# Shaping a nanobody against a DUF6455 protein

The target is a DUF6455 domain-containing protein from Roseobacteraceae: MKDIVTGRPPMLGPETDHYWLVQRMAKATGVDLVRAWDAGMLSSEDWAGVVTRCRGCTWTEGCGRWLDAAEGEPRGLPTPCVNRERLQRIKDALDPEAGEQTS

The starting binder is a 120-residue nanobody: QVQLQESGGGLVQPGGSLRLSCAASGSISSGNSMGWYRQTPGNQRELVATIYSRGLPRYADSLKGRFTISRENAENTVYLQMNSLKPEDTAIYYCKYRDLALGEPIKSYWGQGTQVTVSS

Predicted starting complex, target first:
């Protein structure tokens, strides 16, 4: 990945690296992506969007350090994660008694 | 909007069986869950069972395999098979639909409830 800054959005990071960062983040924060996929809550497009969003993240080095420091019990999602709201939403969807909103 | 139509409740003797049905209609999302909750007077609704659009049933721990949830996707209908019924299963049973489509807040819809009475 070339890191070119020209006043346009940065190029996306490597897909494989960010695929694993998403998996590590989900594990560290207690988001069961396998169950969400099996339950039909993630389309292929939803999943691709999560990975692509991570590939555009400007906090990748901080994310890696945060994940390396992760300890046994799941933590809350870190504020700088570009997927924070999406991952929390998936976590809430897997809890049948999680709070709901009326539109 | 989603509308829910429940059926199958009634009076049954202890040890008997009932099958509840709930059909969902309206704006049905591909990512959803449907389930059953029950309520006795003076208590909060409690989870009985849920099932996601792709399957994967989930049950309240206390029911220990007496109840089985299933769904028929073609008609967006969920069923609750209740076997070996006991008087403590007497309650109003409510169908619940949860719209789980990502990118939107979770929205829930409740049915009107159907009475199940287990008595001699």

The binder's CDR2 loop lies against the target's Trp37 to Met41, while CDR3 follows the target helix carrying Arg89 and Ala93 into an acidic tail. Numbering is sequential along each chain, with no antibody scheme. Target residues are always marked as such, and all others are the binder's.

Every structure and binding effect here is computed, not measured. Each mutant is compared with the template, the best design up to that point.

## CDR3 along the helix

The first mutant combines R54P, L56D, L100V and L102W. Arg54 hydrogen-bonds to the backbone of target Trp37, Leu56 rests on target Asp38 and Ala39, Leu100 on target Met41 and Ala93, and Leu102 on target Asp46, Arg89 and Ile90. Once these changes are made, the predicted interaction is undermined, and no reliable pose emerges. Placing an aspartate beside target Asp38 is one plausible cause.

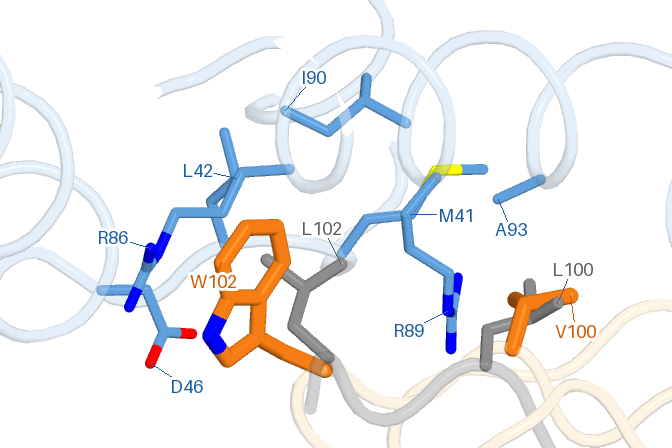
L102W and L100V near target Met41, Arg89 and Ile90, with old side chains gray, new ones orange and target residues blue. The close-ups each come from a single predicted structure, whose polar contacts are dashed; a bond that most other predictions lack is treated as absent in the text.

Next come L56M, L102Q and I106K, replacing two of those leucines and an isoleucine that lies against target Arg89, Asp92 and Ala93. This binder is expected to bind less avidly than the template, and its placement is uncertain. Two greasy CDR3 side chains have turned polar, which may cost packing along the helix.

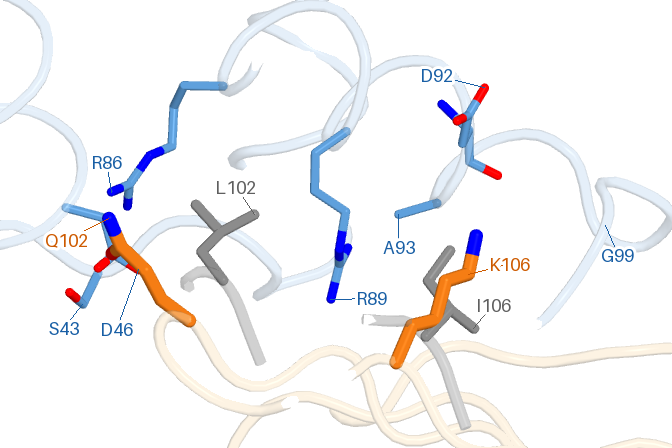
I106K and L102Q laid onto the earlier pose, near target Asp46, Arg89 and Asp92.

L102I and I106E alter the same two residues flanking target Arg89. With both present, the modelled hold loosens, again without a dependable pose. Isoleucine branches closer to the backbone than leucine and may fit differently, while the glutamate could be repelled by target Asp92.

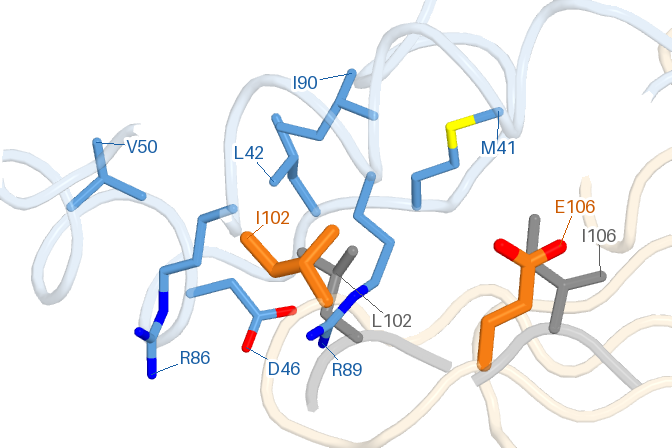
L102I and I106E with target Asp46, Arg89 and Ile90.

## The edges of the site

G31K and S108R fall on opposite sides of the interface. Gly31, in CDR1, only grazes target Gly40, and Ser108 hydrogen-bonds to target Glu100. This mutant is predicted to bind far more tightly and becomes the template. Lys31 lies on target Met41 and forms a salt bridge with target Asp46. Arg108 pairs with target Glu100 and reaches the backbone of target Ala98. Both long, positive side chains find an acidic partner, which probably explains the gain.

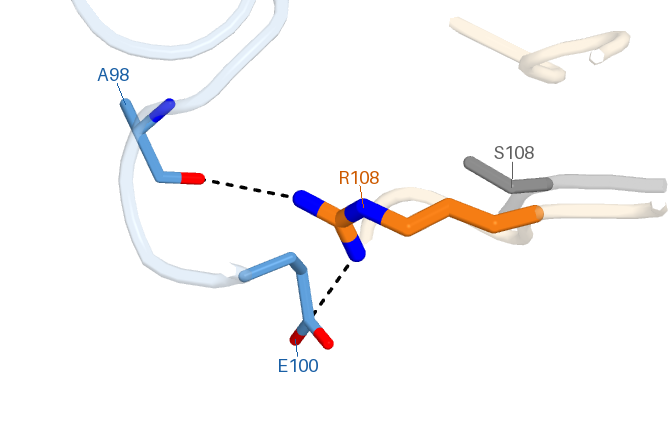
S108R beside target Ala98 and Glu100.

K31G and R108S reverse those changes, joined by A101L and L102D. Ala101 bonds through its backbone to target Arg89, which Leu102 also touches. Here the computed binding is weaker than the template's. Asp102 gains a salt bridge with target Arg86, but that apparently cannot repay two lost salt bridges and the leucine's packing.

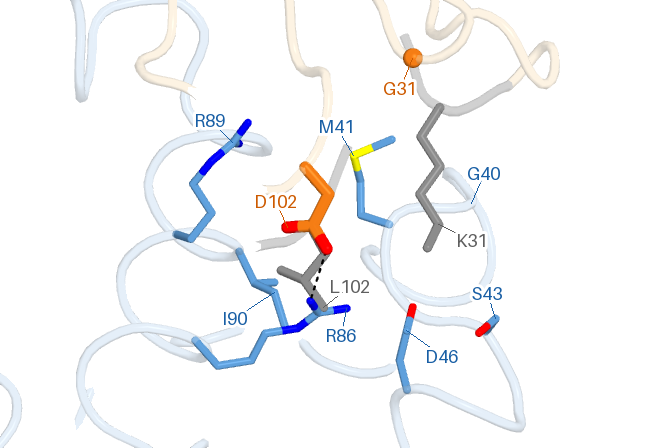
L102D and K31G with target Met41, Asp46 and Arg86.

## Around the end of the helix

Y52N and R98P concern the middle of the interface. Tyr52 touches target Ala39, Met41, Ala93 and Leu94 and hydrogen-bonds to the backbone of the last two. Arg98 bonds to the backbone of target Asp92, Ala93 and Asp95. With these changes, the predicted interaction is severely undermined and no credible pose remains. Backbone carbonyls at a helix end need hydrogen-bond donors, and asparagine probably falls short while proline has none to offer.

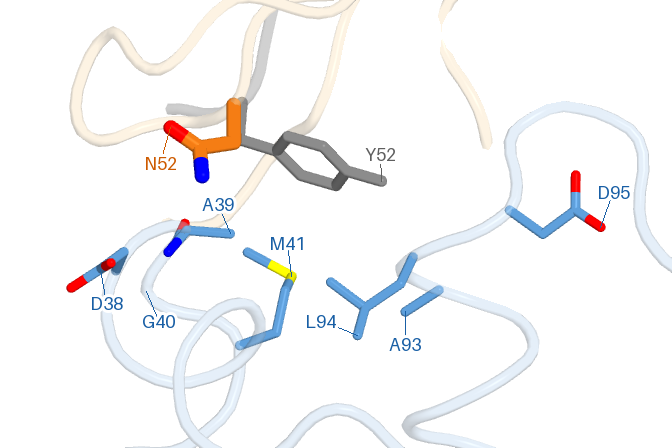
Y52N laid onto the earlier pose, near target Met41, Ala93 and Leu94.

R98Y, L100K and L102D replace that arginine and the leucines on target Met41 and Arg89. The binder is expected to bind far less avidly, with no trustworthy pose. Tyrosine is unlikely to reproduce arginine's fan of hydrogen bonds, and two charges now occupy spots that had nonpolar packing.

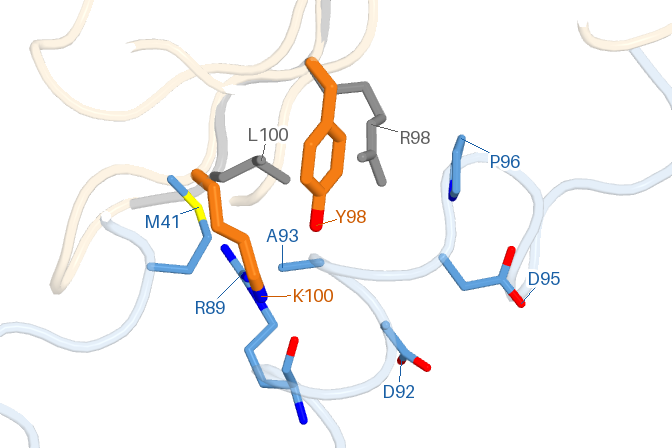
R98Y and L100K laid onto the earlier pose, near target Met41, Ala93 and Asp95.

## CDR2 and its neighbors

S53I changes a serine that skims target Met41, and E104R a glutamate whose backbone bonds to target Arg89. Given both, the hold is predicted to tighten, and this becomes the template. Ile53 settles on target Gly40, whose lack of a side chain leaves room for close packing. Arg104 keeps the backbone bond and finds no new partner, so the contacts do not reveal what it contributes.

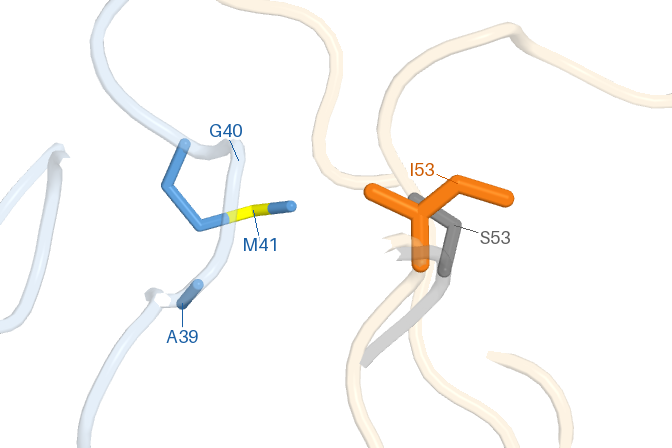
S53I beside target Ala39, Gly40 and Met41.

Y52E and L56Q replace the central tyrosine and a leucine now resting on target Arg35 and Ala39. The mutant is expected to bind less tightly than the template. It takes a different pose, in which neither new residue keeps a steady contact. Polar side chains seem a poor match for the largely nonpolar patch around target Ala39.

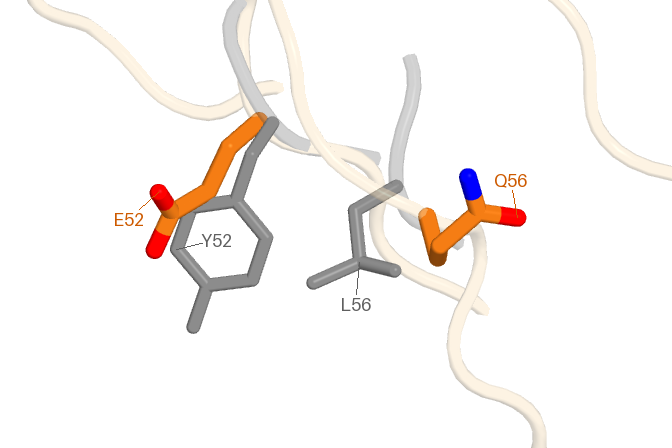
Y52E and L56Q, with the old binder laid onto the new pose and no target residue near enough to draw.

Y52K comes with R54S, at the arginine that bonds to target Trp37 and covers target Asp38 to Gly40. Computed binding is much weaker, and the binder cannot be placed with confidence. Lysine lacks the tyrosine's flat ring, and serine is probably too short to stand in for the arginine.

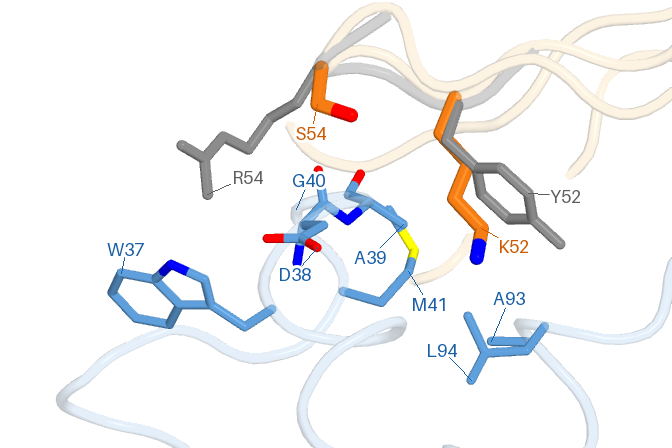
Y52K and R54S laid onto the earlier pose, near target Trp37, Ala39 and Leu94.

## Between target Met41 and Arg89

K31H, L102F, R104K and I106D alter the lysine paired with target Asp46 and three residues touching target Arg89. Once they are in, the modelled interaction is badly undermined. Phe102 still packs and Lys104 keeps the backbone bond, but His31 loses the salt bridge and Asp106 hardly reaches the target. Those two losses are the likeliest causes.

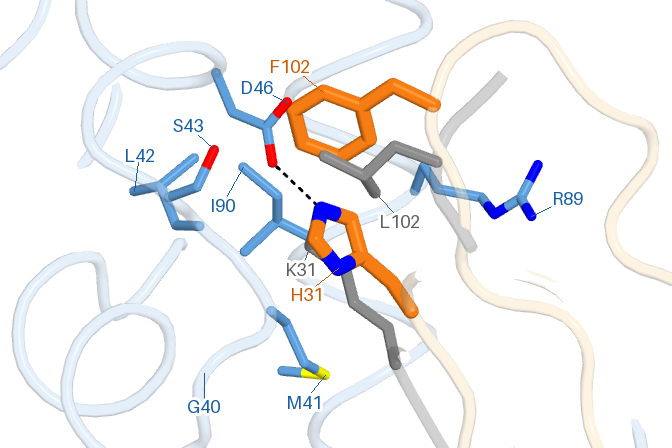
L102F and K31H with target Met41, Asp46 and Arg89.

Y52M is paired with R58I, at an arginine that bonds to the backbone of target Leu94 and leans on target Pro96. This binder is predicted to bind less avidly. Ile58 keeps only the proline contact. Met52 still covers target Ala39 and Met41 but loses target Ala93 and Leu94, suggesting that a greasy chain does only part of the tyrosine's job.

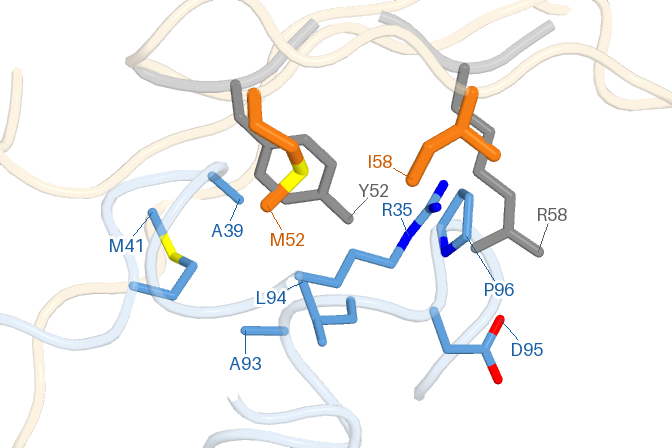
Y52M and R58I with target Met41, Leu94 and Pro96.

K31R, N32L and A101W change the salt-bridging lysine, an asparagine that brushes target Met41, and the alanine bonded to target Arg89. With all three, the hold is expected to loosen. Arg31 keeps the salt bridge and adds a hydrogen bond to target Ser43, while Leu32 stays marginal. Trp101 makes no lasting contact, and several CDR3 contacts with target Arg89 shift or vanish, so its bulk may disturb the loop.

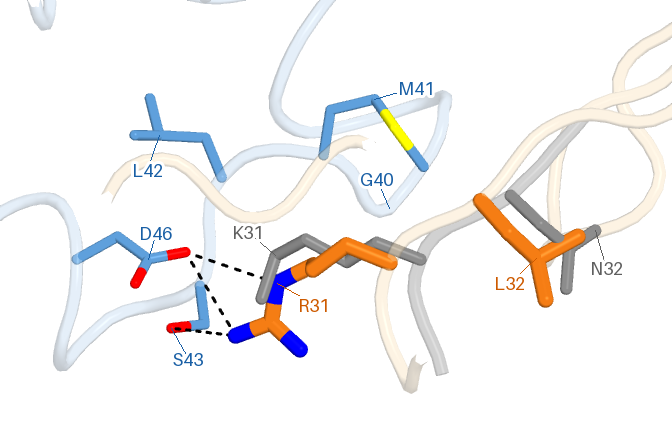
K31R and N32L near target Met41, Ser43 and Asp46.

## CDR3 and the tail

D99S replaces an aspartate at the fringe of target Arg89, and R108V the arginine touching target Ala98 and Glu100. The mutant is predicted to bind about as well as the template, which stays. Ser99 remains peripheral, while Val108 lies on target Gly99 and Glu100 and makes backbone hydrogen bonds with the tail. Position 108 evidently can do without a charge.

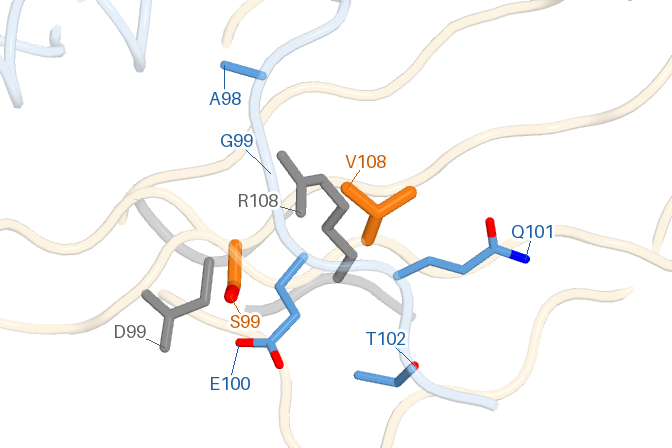
R108V and D99S, with target Ala98 through Thr102.

K31L and R98L put leucines where positive side chains meet target Asp46 and the backbone of target Ala93 and Asp95. Computed binding is far weaker, with no convincing pose. Leucine's side chain can form neither salt bridges nor hydrogen bonds, which would leave these polar groups without their partners.

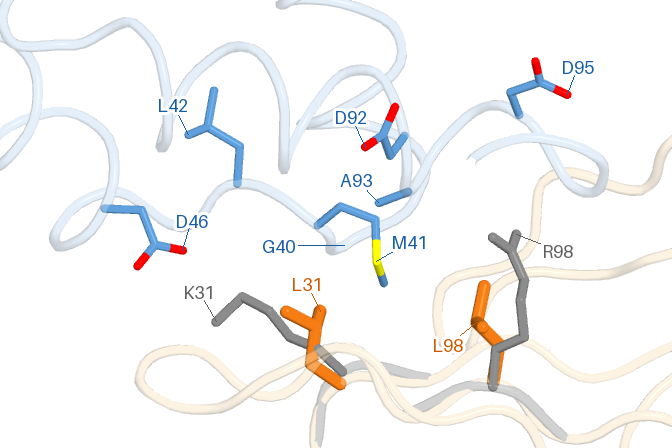
K31L and R98L laid onto the earlier pose, near target Asp46, Ala93 and Asp95.

L100F enlarges the leucine on target Met41 and Ala93, and I106V trims the isoleucine on target Arg89 and Asp92. After both changes, the predicted interaction is roughly preserved, and the template is kept. Phe100 covers the same two residues, while Val106 loses steady contact. Position 100 seems to accept nonpolar side chains of different shapes.

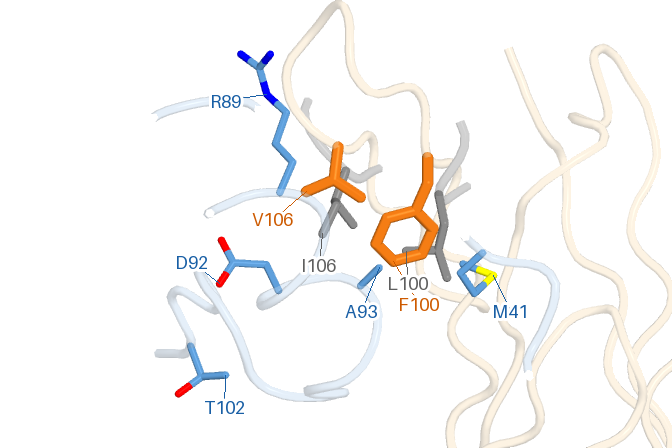
L100F and I106V with target Met41, Asp92 and Ala93.

R98K swaps the arginine at the helix end for another positive residue, and D99Q changes its peripheral neighbor. The binder is expected to bind far less avidly. Gln99 does little, and Lys98 keeps the bond to target Asp95 but loses the one to target Ala93. Charge alone appears insufficient: arginine's broad guanidinium group can span carbonyls that a single amine may not.

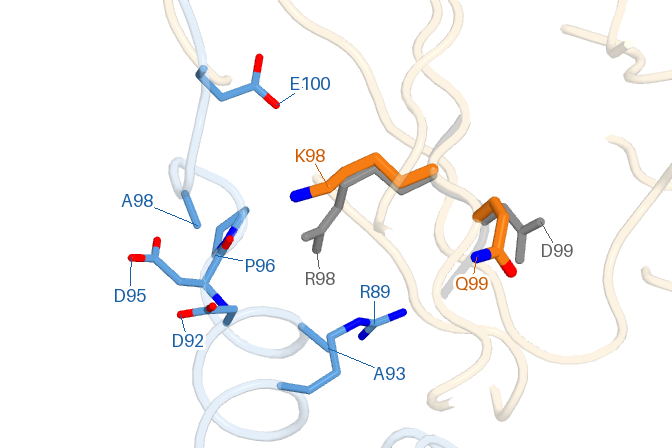
R98K and D99Q near target Arg89, Ala93 and Asp95.

## The flanks of the two loops

R58V, L100I, A101V and G103T come together. Arg58 touches target Leu94 and Pro96, Leu100 target Met41 and Ala93, and Ala101 target Arg89, while Gly103 has no regular partner. With these in place, the modelled hold tightens, giving a new template. Val58 and Ile100 keep their predecessors' packing, but Val101 and Thr103 barely reach the target and some hydrogen bonds disappear. The contacts do not readily explain the gain, though β-branched residues might stiffen CDR3.

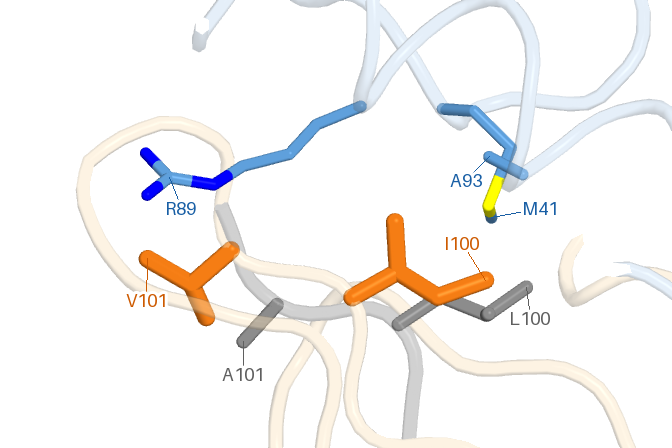
L100I and A101V with target Met41, Arg89 and Ala93.

L56W replaces the leucine on target Arg35 and Ala39, alongside P57T and D99S at positions with no steady contact. This mutant is predicted to bind more tightly and becomes the template. Trp56 keeps both contacts and extends to target Leu94, while Thr57 and Ser99 stay clear. The broad ring is the likeliest contributor, although it is not tested alone.

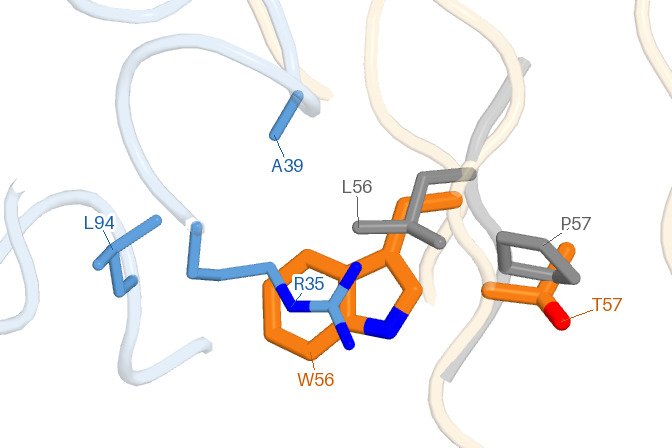
L56W and P57T near target Arg35, Ala39 and Leu94.

## What this target wants

That last template is the best design overall, with a confidently modelled interface and predicted binding far stronger than at the start: QVQLQESGGGLVQPGGSLRLSCAASGSISSKNSMGWYRQTPGNQRELVATIYIRGWTVYADSLKGRFTISRENAENTVYLQMNSLKPEDTAIYYCKYRSIVLTRPIKRYWGQGTQVTVSS

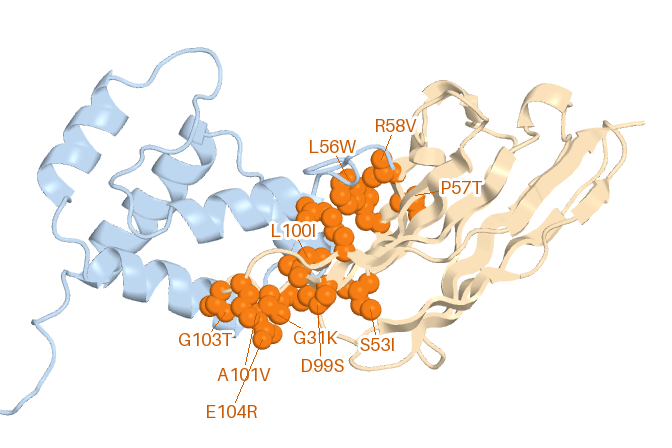
The final complex, with the target pale blue, the binder pale orange and side chains that differ from the start as orange spheres.

The predictions favor keeping Tyr52 and Arg98, which hydrogen-bond to the backbone at the end of the target's helix. Every mutant replacing either fares worse, even with methionine at 52 or lysine at 98, though each also carries other changes.

Around that core, they favor a lysine at 31 for target Asp46 and nonpolar cover for the target's Ala39 to Met41, Ala93 and Leu94, supplied by Ile53, Trp56 and Ile100. Arg54 and Leu102 are worth keeping, since no mutant that replaces them matches its template. There is more freedom at 108, where arginine or valine can engage the tail, and at 58, where valine suffices against target Pro96.

The predictions argue against polar or charged replacements at the packing positions 56, 100, 102 and 106, and possibly against great bulk at 101. Because the changes come in groups, these are inferences about combinations that remain to be tested at the bench.